# Mutations in a minibinder against flagellar FliJ

The target was the flagellar protein FliJ from Enterobacterales.

Target sequence: MSNPNPMVMLRDRAEETLSATTQALGTVQQSLQQAMAQHQQLQSYQCEYQQSLRQGMTGEGMSVAHLINHQAFIVSLGQVVKQHESQIDRCEQAVDRAKRRWVDDKQRLNAFDTLLERRQGVQALQEIRREQKLMDECAQRVSQRRVRP

Starting binder: GGDDDDDDDDDDAEAIARIFAAFPRLQDEIRALLNSDDDDDPDRTSAIVNLAIALLRMRIAFLRRYR

Co-folded model of the target and the binder:
Amino acid sequence: MSNPNPMVMLRDRAEETLSATTQALGTVQQSLQQAMAQHQQLQSYQCEYQQSLRQGMTGEGMSVAHLINHQAFIVSLGQVVKQHESQIDRCEQAVDRAKRRWVDDKQRLNAFDTLLERRQGVQALQEIRREQKLMDECAQRVSQRRVRP
Amino acid sequence: GGDDDDDDDDDDAEAIARIFAAFPRLQDEIRALLNSDDDDDPDRTSAIVNLAIALLRMRIAFLRRYR
């Protein structure tokens, strides 16, 4: 039994690292998708609220206290929207970093696979030459040895 | 007559008063969350956004009912 090939062990470690990087990429992509869906919902309700508020102001009128309350909420809502936009930017940057790590890990695995394919090719040629030499030596020994009586 | 209209308006006005009484407290909660030292926490930001969406839905429903 031959010992484990150290290059195969390194290649298998690179594959494990790629698997972990693939999972990490999926996680940050899911977080971005969730944040973007939240943002669309927030903006849709924000738009609907402002439209409903304009309609309420043009109808039978609105008390000054209610109008002040609505306007204060609009200011706070603007701050929430800006904070959420900053979160989405950070999520996009995290996705970009995760993609770059994934590419680096994939390239490393491919490099090990290429080196293993070249090494296996060299070893196959060496085994063919070794086997040919053994066959030549065996044939020479048989021709040189005397037959037993 | 007018008593019946006043009774229906009083029930709606009481529901409106309860909704508007809740708005300042909930708005204060948003302001407190926005002023937290953990502004970069994505879970906290997601919670603030969900609270804002809930408040938006309540305010839209109120405006549509009393248009």

Every structure and effect reported here came from computational prediction, not measurement.

## Helix 1 and the target's aromatic patch

The first candidate, F20Q/L55V, changed binder F20, which lay against target H66 and N69 from helix 1, and binder L55, which met target F73 from helix 2. It was predicted to bind about as tightly as the starting design, which remained the parent sequence. Q20 hydrogen-bonded to target H66 and V55 still reached F73, suggesting that neither original side chain was essential.

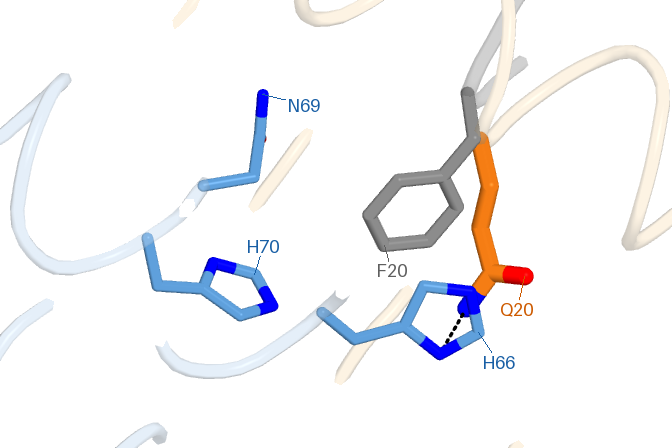
F20Q is shown with target H66, N69 and H70, the old side chain in gray, the new in orange and target residues in blue. Dashes in these pictures mark polar contacts in a single prediction; some don't hold up in repeat predictions, and the text doesn't count them.

Q27E/R59N replaced a helix 1 glutamine touching target F73 and a helix 2 arginine that hydrogen-bonded to target Y49, N69 and H70. In the model, the variant probably bound about as strongly, and it was not kept. N59 retained only packing against target Y49, while E27 gained a hydrogen bond to target S76 that may have offset the losses.

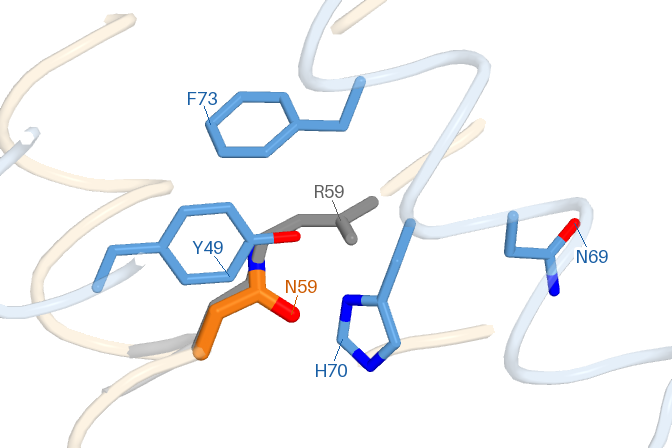
R59N is shown with target Y49, N69, H70 and F73.

I60H changed a helix 2 isoleucine resting on target Y45, E48 and Y49. Predicted binding was severely impaired. The histidine hydrogen-bonded to E48 but lost Y49, and binder D40 lost its distant salt bridge to target R90. A polar ring apparently suited these tyrosines less well than a branched hydrocarbon.

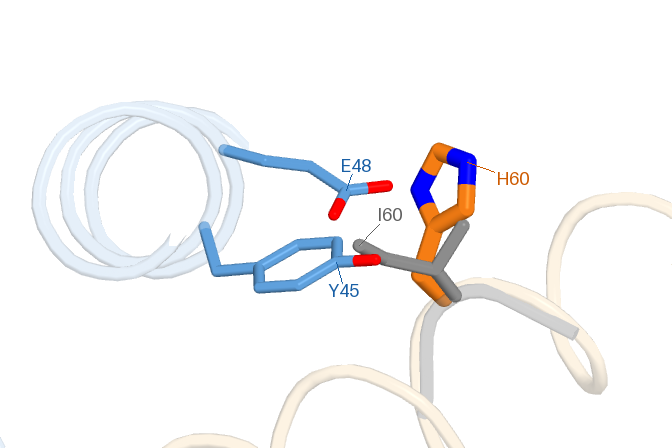
I60H is shown with target Y45 and E48, the old binder laid onto the new pose.

L34A/L56R replaced two leucines: L34 on helix 1 touched target Q79 and V80, and L56 on helix 2 sat among target Y45, Q46, Y49, F73 and L77. The result was predicted to be a far looser binder than the parent sequence. The complex could not be modelled reliably. Burying a charge in a largely nonpolar pocket was a plausible cause, although the shortening at binder position 34 could have contributed.

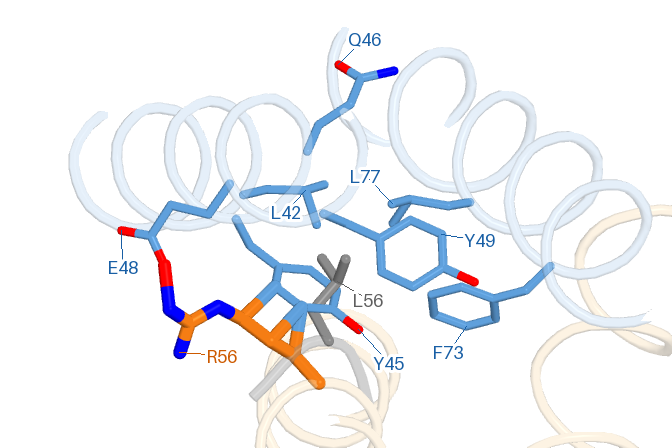
L56R is shown with target Y45, Q46, Y49, F73 and L77.

L56Y changed only the leucine in that pocket. This variant was expected to bind less strongly. The tyrosine kept the three aromatic neighbors and hydrogen-bonded to target E48, but lost target Q46 and L77. Binder S46 and N50 also lost their hydrogen bonds to target Q38, suggesting that the larger ring displaced the helix.

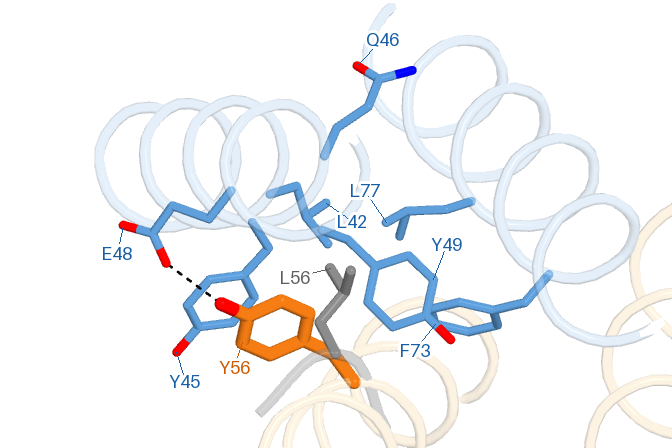
L56Y is shown with target Y45, E48, Y49, F73 and L77.

## Along helix 2 and the interface edges

I30R/R64Y altered a helix 1 isoleucine grazing target F73 and V80, and a helix 2 arginine salt-bridged to target E48. Computed binding was roughly preserved, and the parent sequence stayed. Neither new side chain held a consistent target contact, so the salt bridge appeared dispensable.

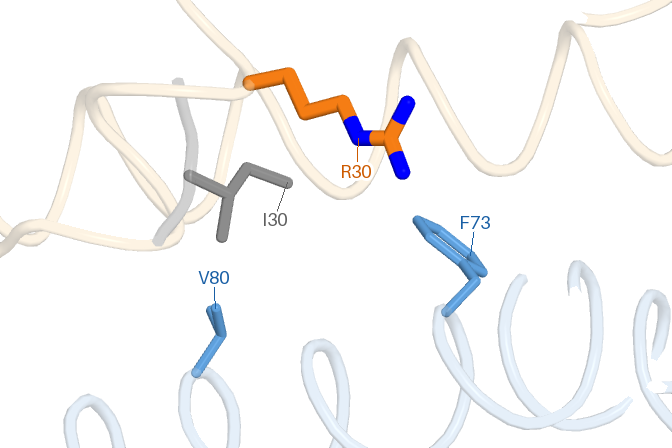
I30R is shown with target F73 and V80.

I53F enlarged a helix 2 residue nestled against target Q41, L42 and Y45. The resulting binder was predicted to be looser than the parent sequence. The ring also reached target Q38, but binder S46 lost its hydrogen bonds there and binder L56 lost target Q46. The added bulk probably disturbed its neighbors' fit.

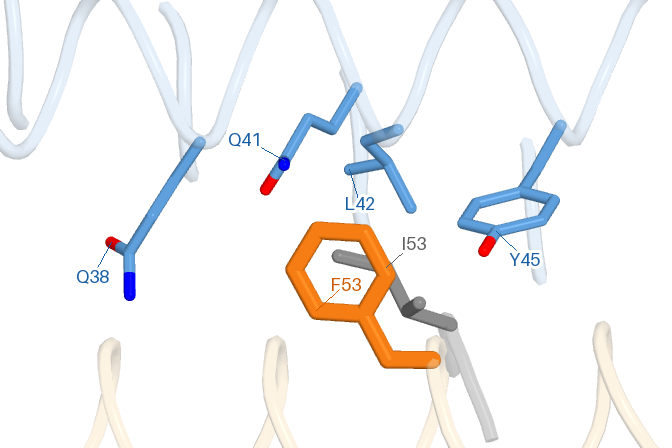
I53F is shown with target Q38, Q41, L42 and Y45.

L63K, near the end of helix 2, replaced a leucine contacting target Y49, S52, L53 and H70. The variant was expected to bind less strongly. Lysine only brushed target S52, G56 and M62, perhaps because its long, charged side chain could not settle where leucine had.

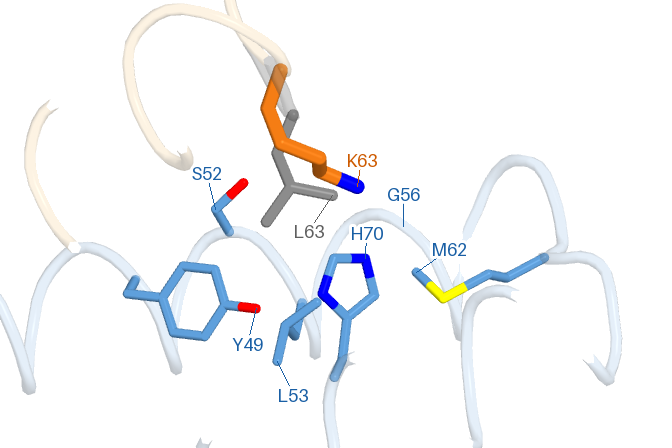
L63K is shown with target Y49, S52, L53, G56, M62 and H70.

F20R exchanged the binder ring beside target H66 and N69 for arginine. Predicted binding was essentially preserved, and the mutation was not adopted. Like glutamine, arginine lay against H66 and hydrogen-bonded to it, apparently an even trade for the ring's packing.

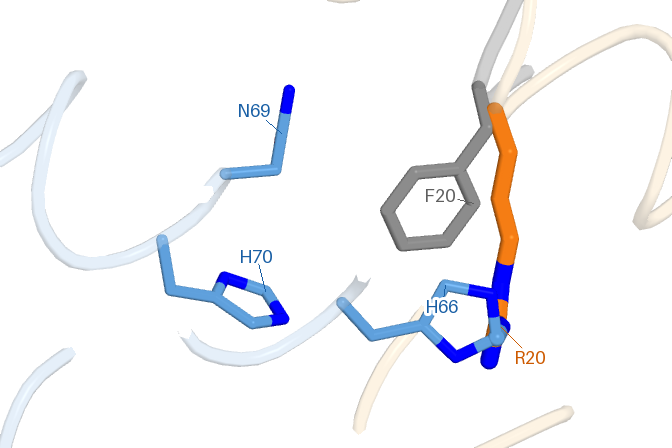
F20R is shown with target H66, N69 and H70.

S46Y/R57N changed two helix 2 residues, a serine hydrogen-bonded to target Q38 and an arginine leaning on target Y45. This candidate was modelled as a looser binder than the parent sequence. Binder Y46 kept the backbone bond to Q38 but lost the side-chain bond, while binder N57 still touched Y45. The missing bond may have mattered, but neither mutation was tested alone.

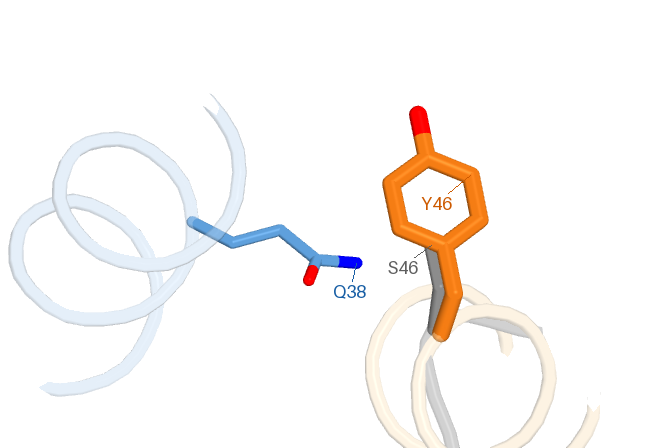
S46Y is shown with target Q38.

## The middle of helix 1, the loop and the end of helix 2

Q27N shortened the binder glutamine beside target F73 by one methylene. The variant was predicted to bind more strongly and became the parent sequence. Asparagine kept F73 and added a hydrogen bond to target S76, while binder A52 gained contact with target V80. The shorter amide probably allowed a closer fit.

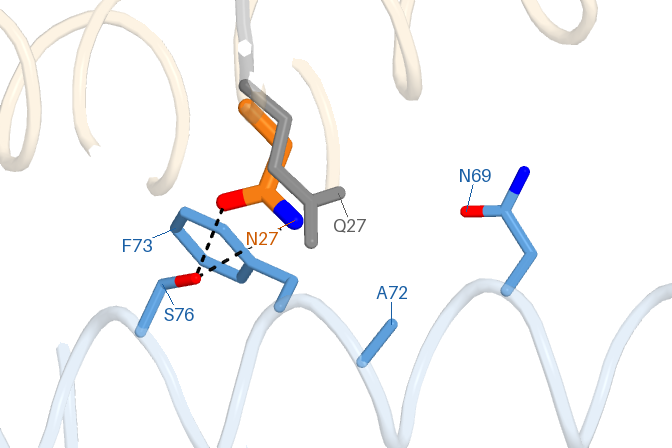
Q27N is shown with target N69, A72, F73 and S76.

D40L/I60H replaced the loop aspartate paired with target R90 and the isoleucine then touching target E48 and Y49. Modelled binding was greatly impaired. L40 merely rested against R90, H60 lost Y49 while hydrogen-bonding to target S52, and binder R64 lost its salt bridge. Given its earlier effect alone, I60H could have explained the drop, leaving the cost of D40L unclear.

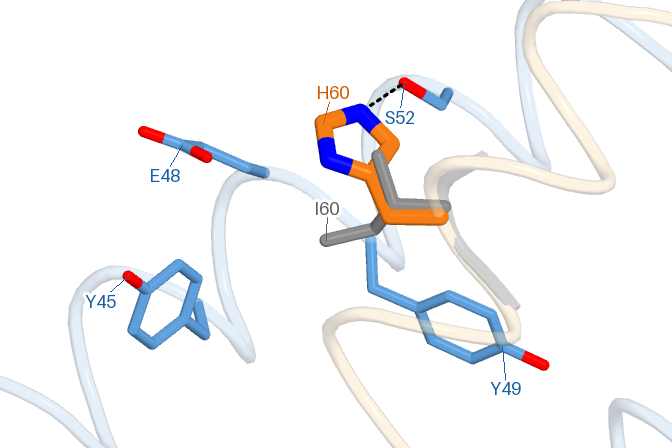
I60H is shown with target Y45, E48, Y49 and S52.

I30T/R59F changed the isoleucine skimming target F73, S76 and V80, and the arginine bonded to target Y49, N69 and H70. The result was a predicted looser binder than the parent sequence. T30 only grazed V80, and F59 lay against Y49 and F73 without hydrogen bonds. Losing those bonds was at most a partial explanation, since Q27E/R59N had tolerated it.

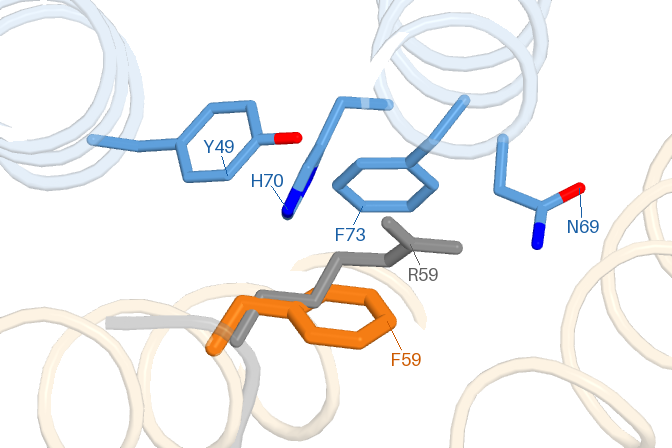
R59F is shown with target Y49, N69, H70 and F73.

R31Q/L63N altered a helix 1 arginine hydrogen-bonded to target S76 and the leucine against target Y49, S52, L53 and H70. The variant was expected to bind about as strongly and was not carried forward. Q31 hydrogen-bonded to target S76 and Q79, and N63 to S52. These bonds may have repaid the lost leucine packing, a compensation that L63K lacked.

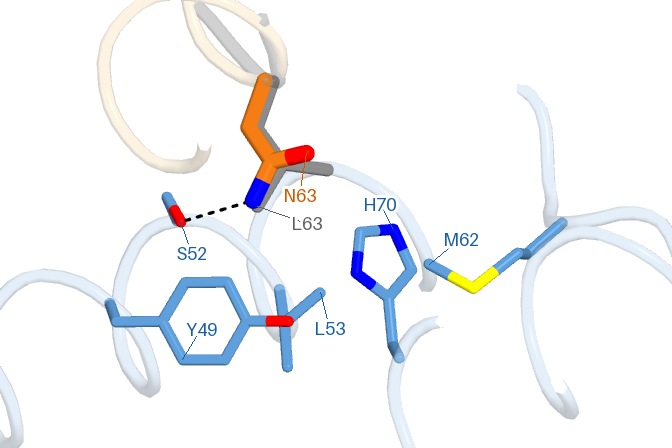
L63N is shown with target Y49, S52, L53 and H70.

## Around target N69 and V80

F20L/P24A changed two helix 1 residues, the phenylalanine against target H66 and N69 and a proline just reaching N69. Predicted binding was improved, and both mutations joined Q27N in the parent sequence. L20 kept both contacts and added a backbone hydrogen bond with N69, A24 remained marginal, and binder F62 moved from target H66 to H70. Leucine may have fitted better, or removing proline may have relaxed the helix; no candidate separated the two.

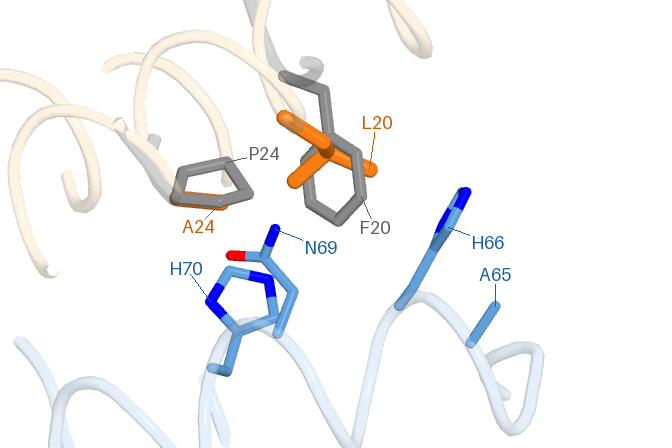
F20L/P24A is shown with target A65, H66, N69 and H70.

A52V enlarged the helix 2 alanine facing target V80. The resulting binder was computed to be about as tight as the parent sequence, which was retained. Valine still met V80, but binder L34 lost packing with target Q79 and Q83, and binder T45 with Q83. The extra volume seemed to offer no net benefit.

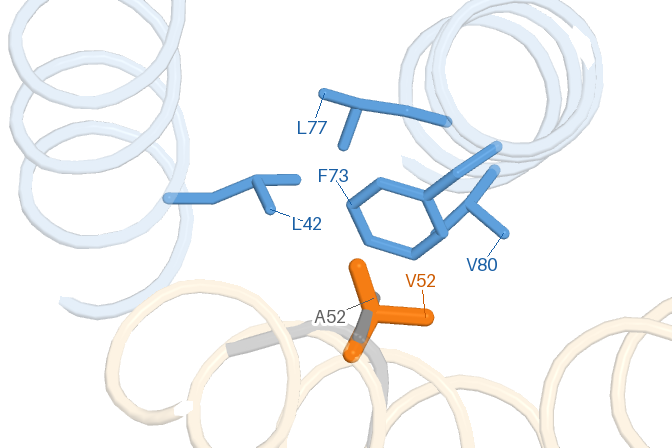
A52V is shown with target L42, F73, L77 and V80.

F23Y added a hydroxyl to a helix 1 ring that scarcely reached target N69. The variant was predicted to bind about as strongly and was set aside. Tyrosine stayed equally peripheral, its hydroxyl apparently finding no target partner.

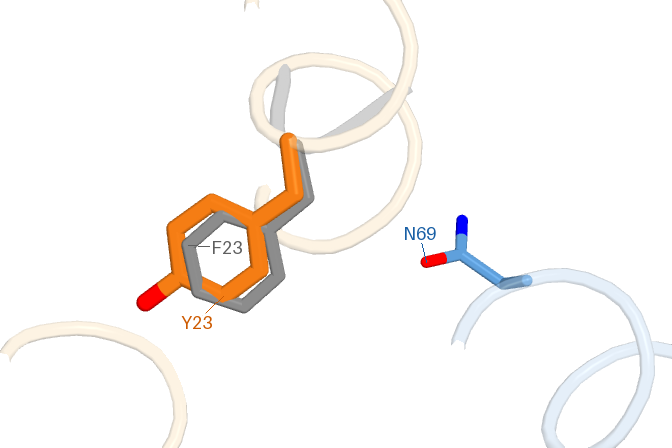
F23Y is shown with target N69.

I30V trimmed the binder isoleucine in light contact with target F73 and V80. Computed binding was roughly preserved, and the parent sequence stood. Valine only skimmed target S76 and V80, consistent with a position that contributed little.

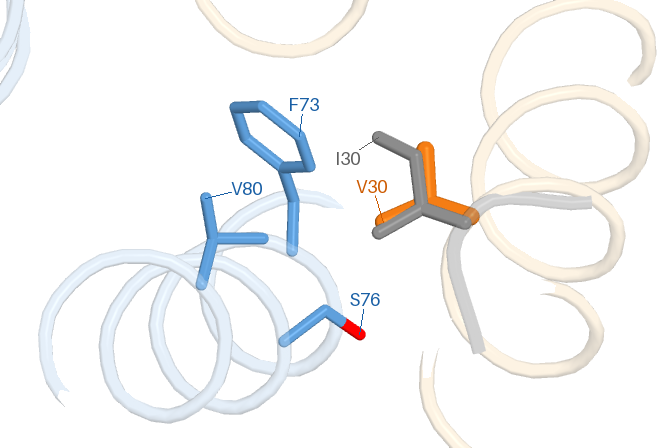
I30V is shown with target F73, S76 and V80.

## The whole interface

The best design carried F20L/P24A/Q27N. Its interface was confidently modelled, and its predicted binding was far better than that of the starting design.

Final binder: GGDDDDDDDDDDAEAIARILAAFARLNDEIRALLNSDDDDDPDRTSAIVNLAIALLRMRIAFLRRYR

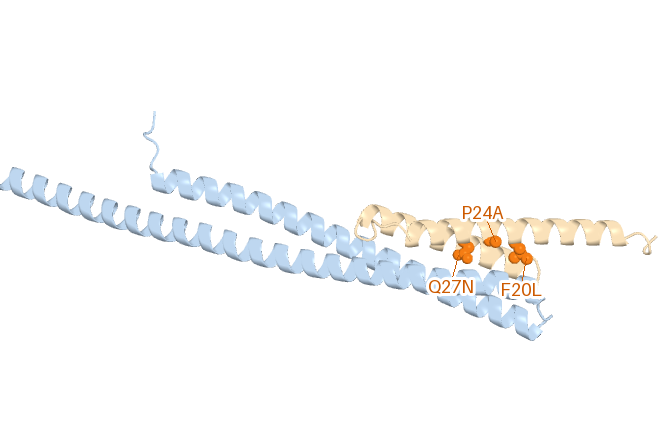
The final complex is shown with the target in pale blue, the binder in pale orange and the F20L/P24A/Q27N side chains as orange spheres.

The predictions favored medium-sized aliphatic side chains at binder I53, L56 and I60, laid along the target surface around Y45, Y49 and F73. They disfavored aromatic bulk at binder positions 53 and 56, histidine at 60, lysine at 63 and probably a buried charge at 56. Leucine suited position 63, although asparagine was tolerated alongside R31Q.

Around that core, the predictions favored short polar groups placed for hydrogen bonding, most clearly binder N27 against target S76 and, less certainly, binder S46 against target Q38. They also favored binder L20 and A24 as a pair, and gave qualified support to keeping R59 with its hydrogen bonds. The substitutions tried at binder positions 23, 30, 52, 55 and 64 offered no predicted gain.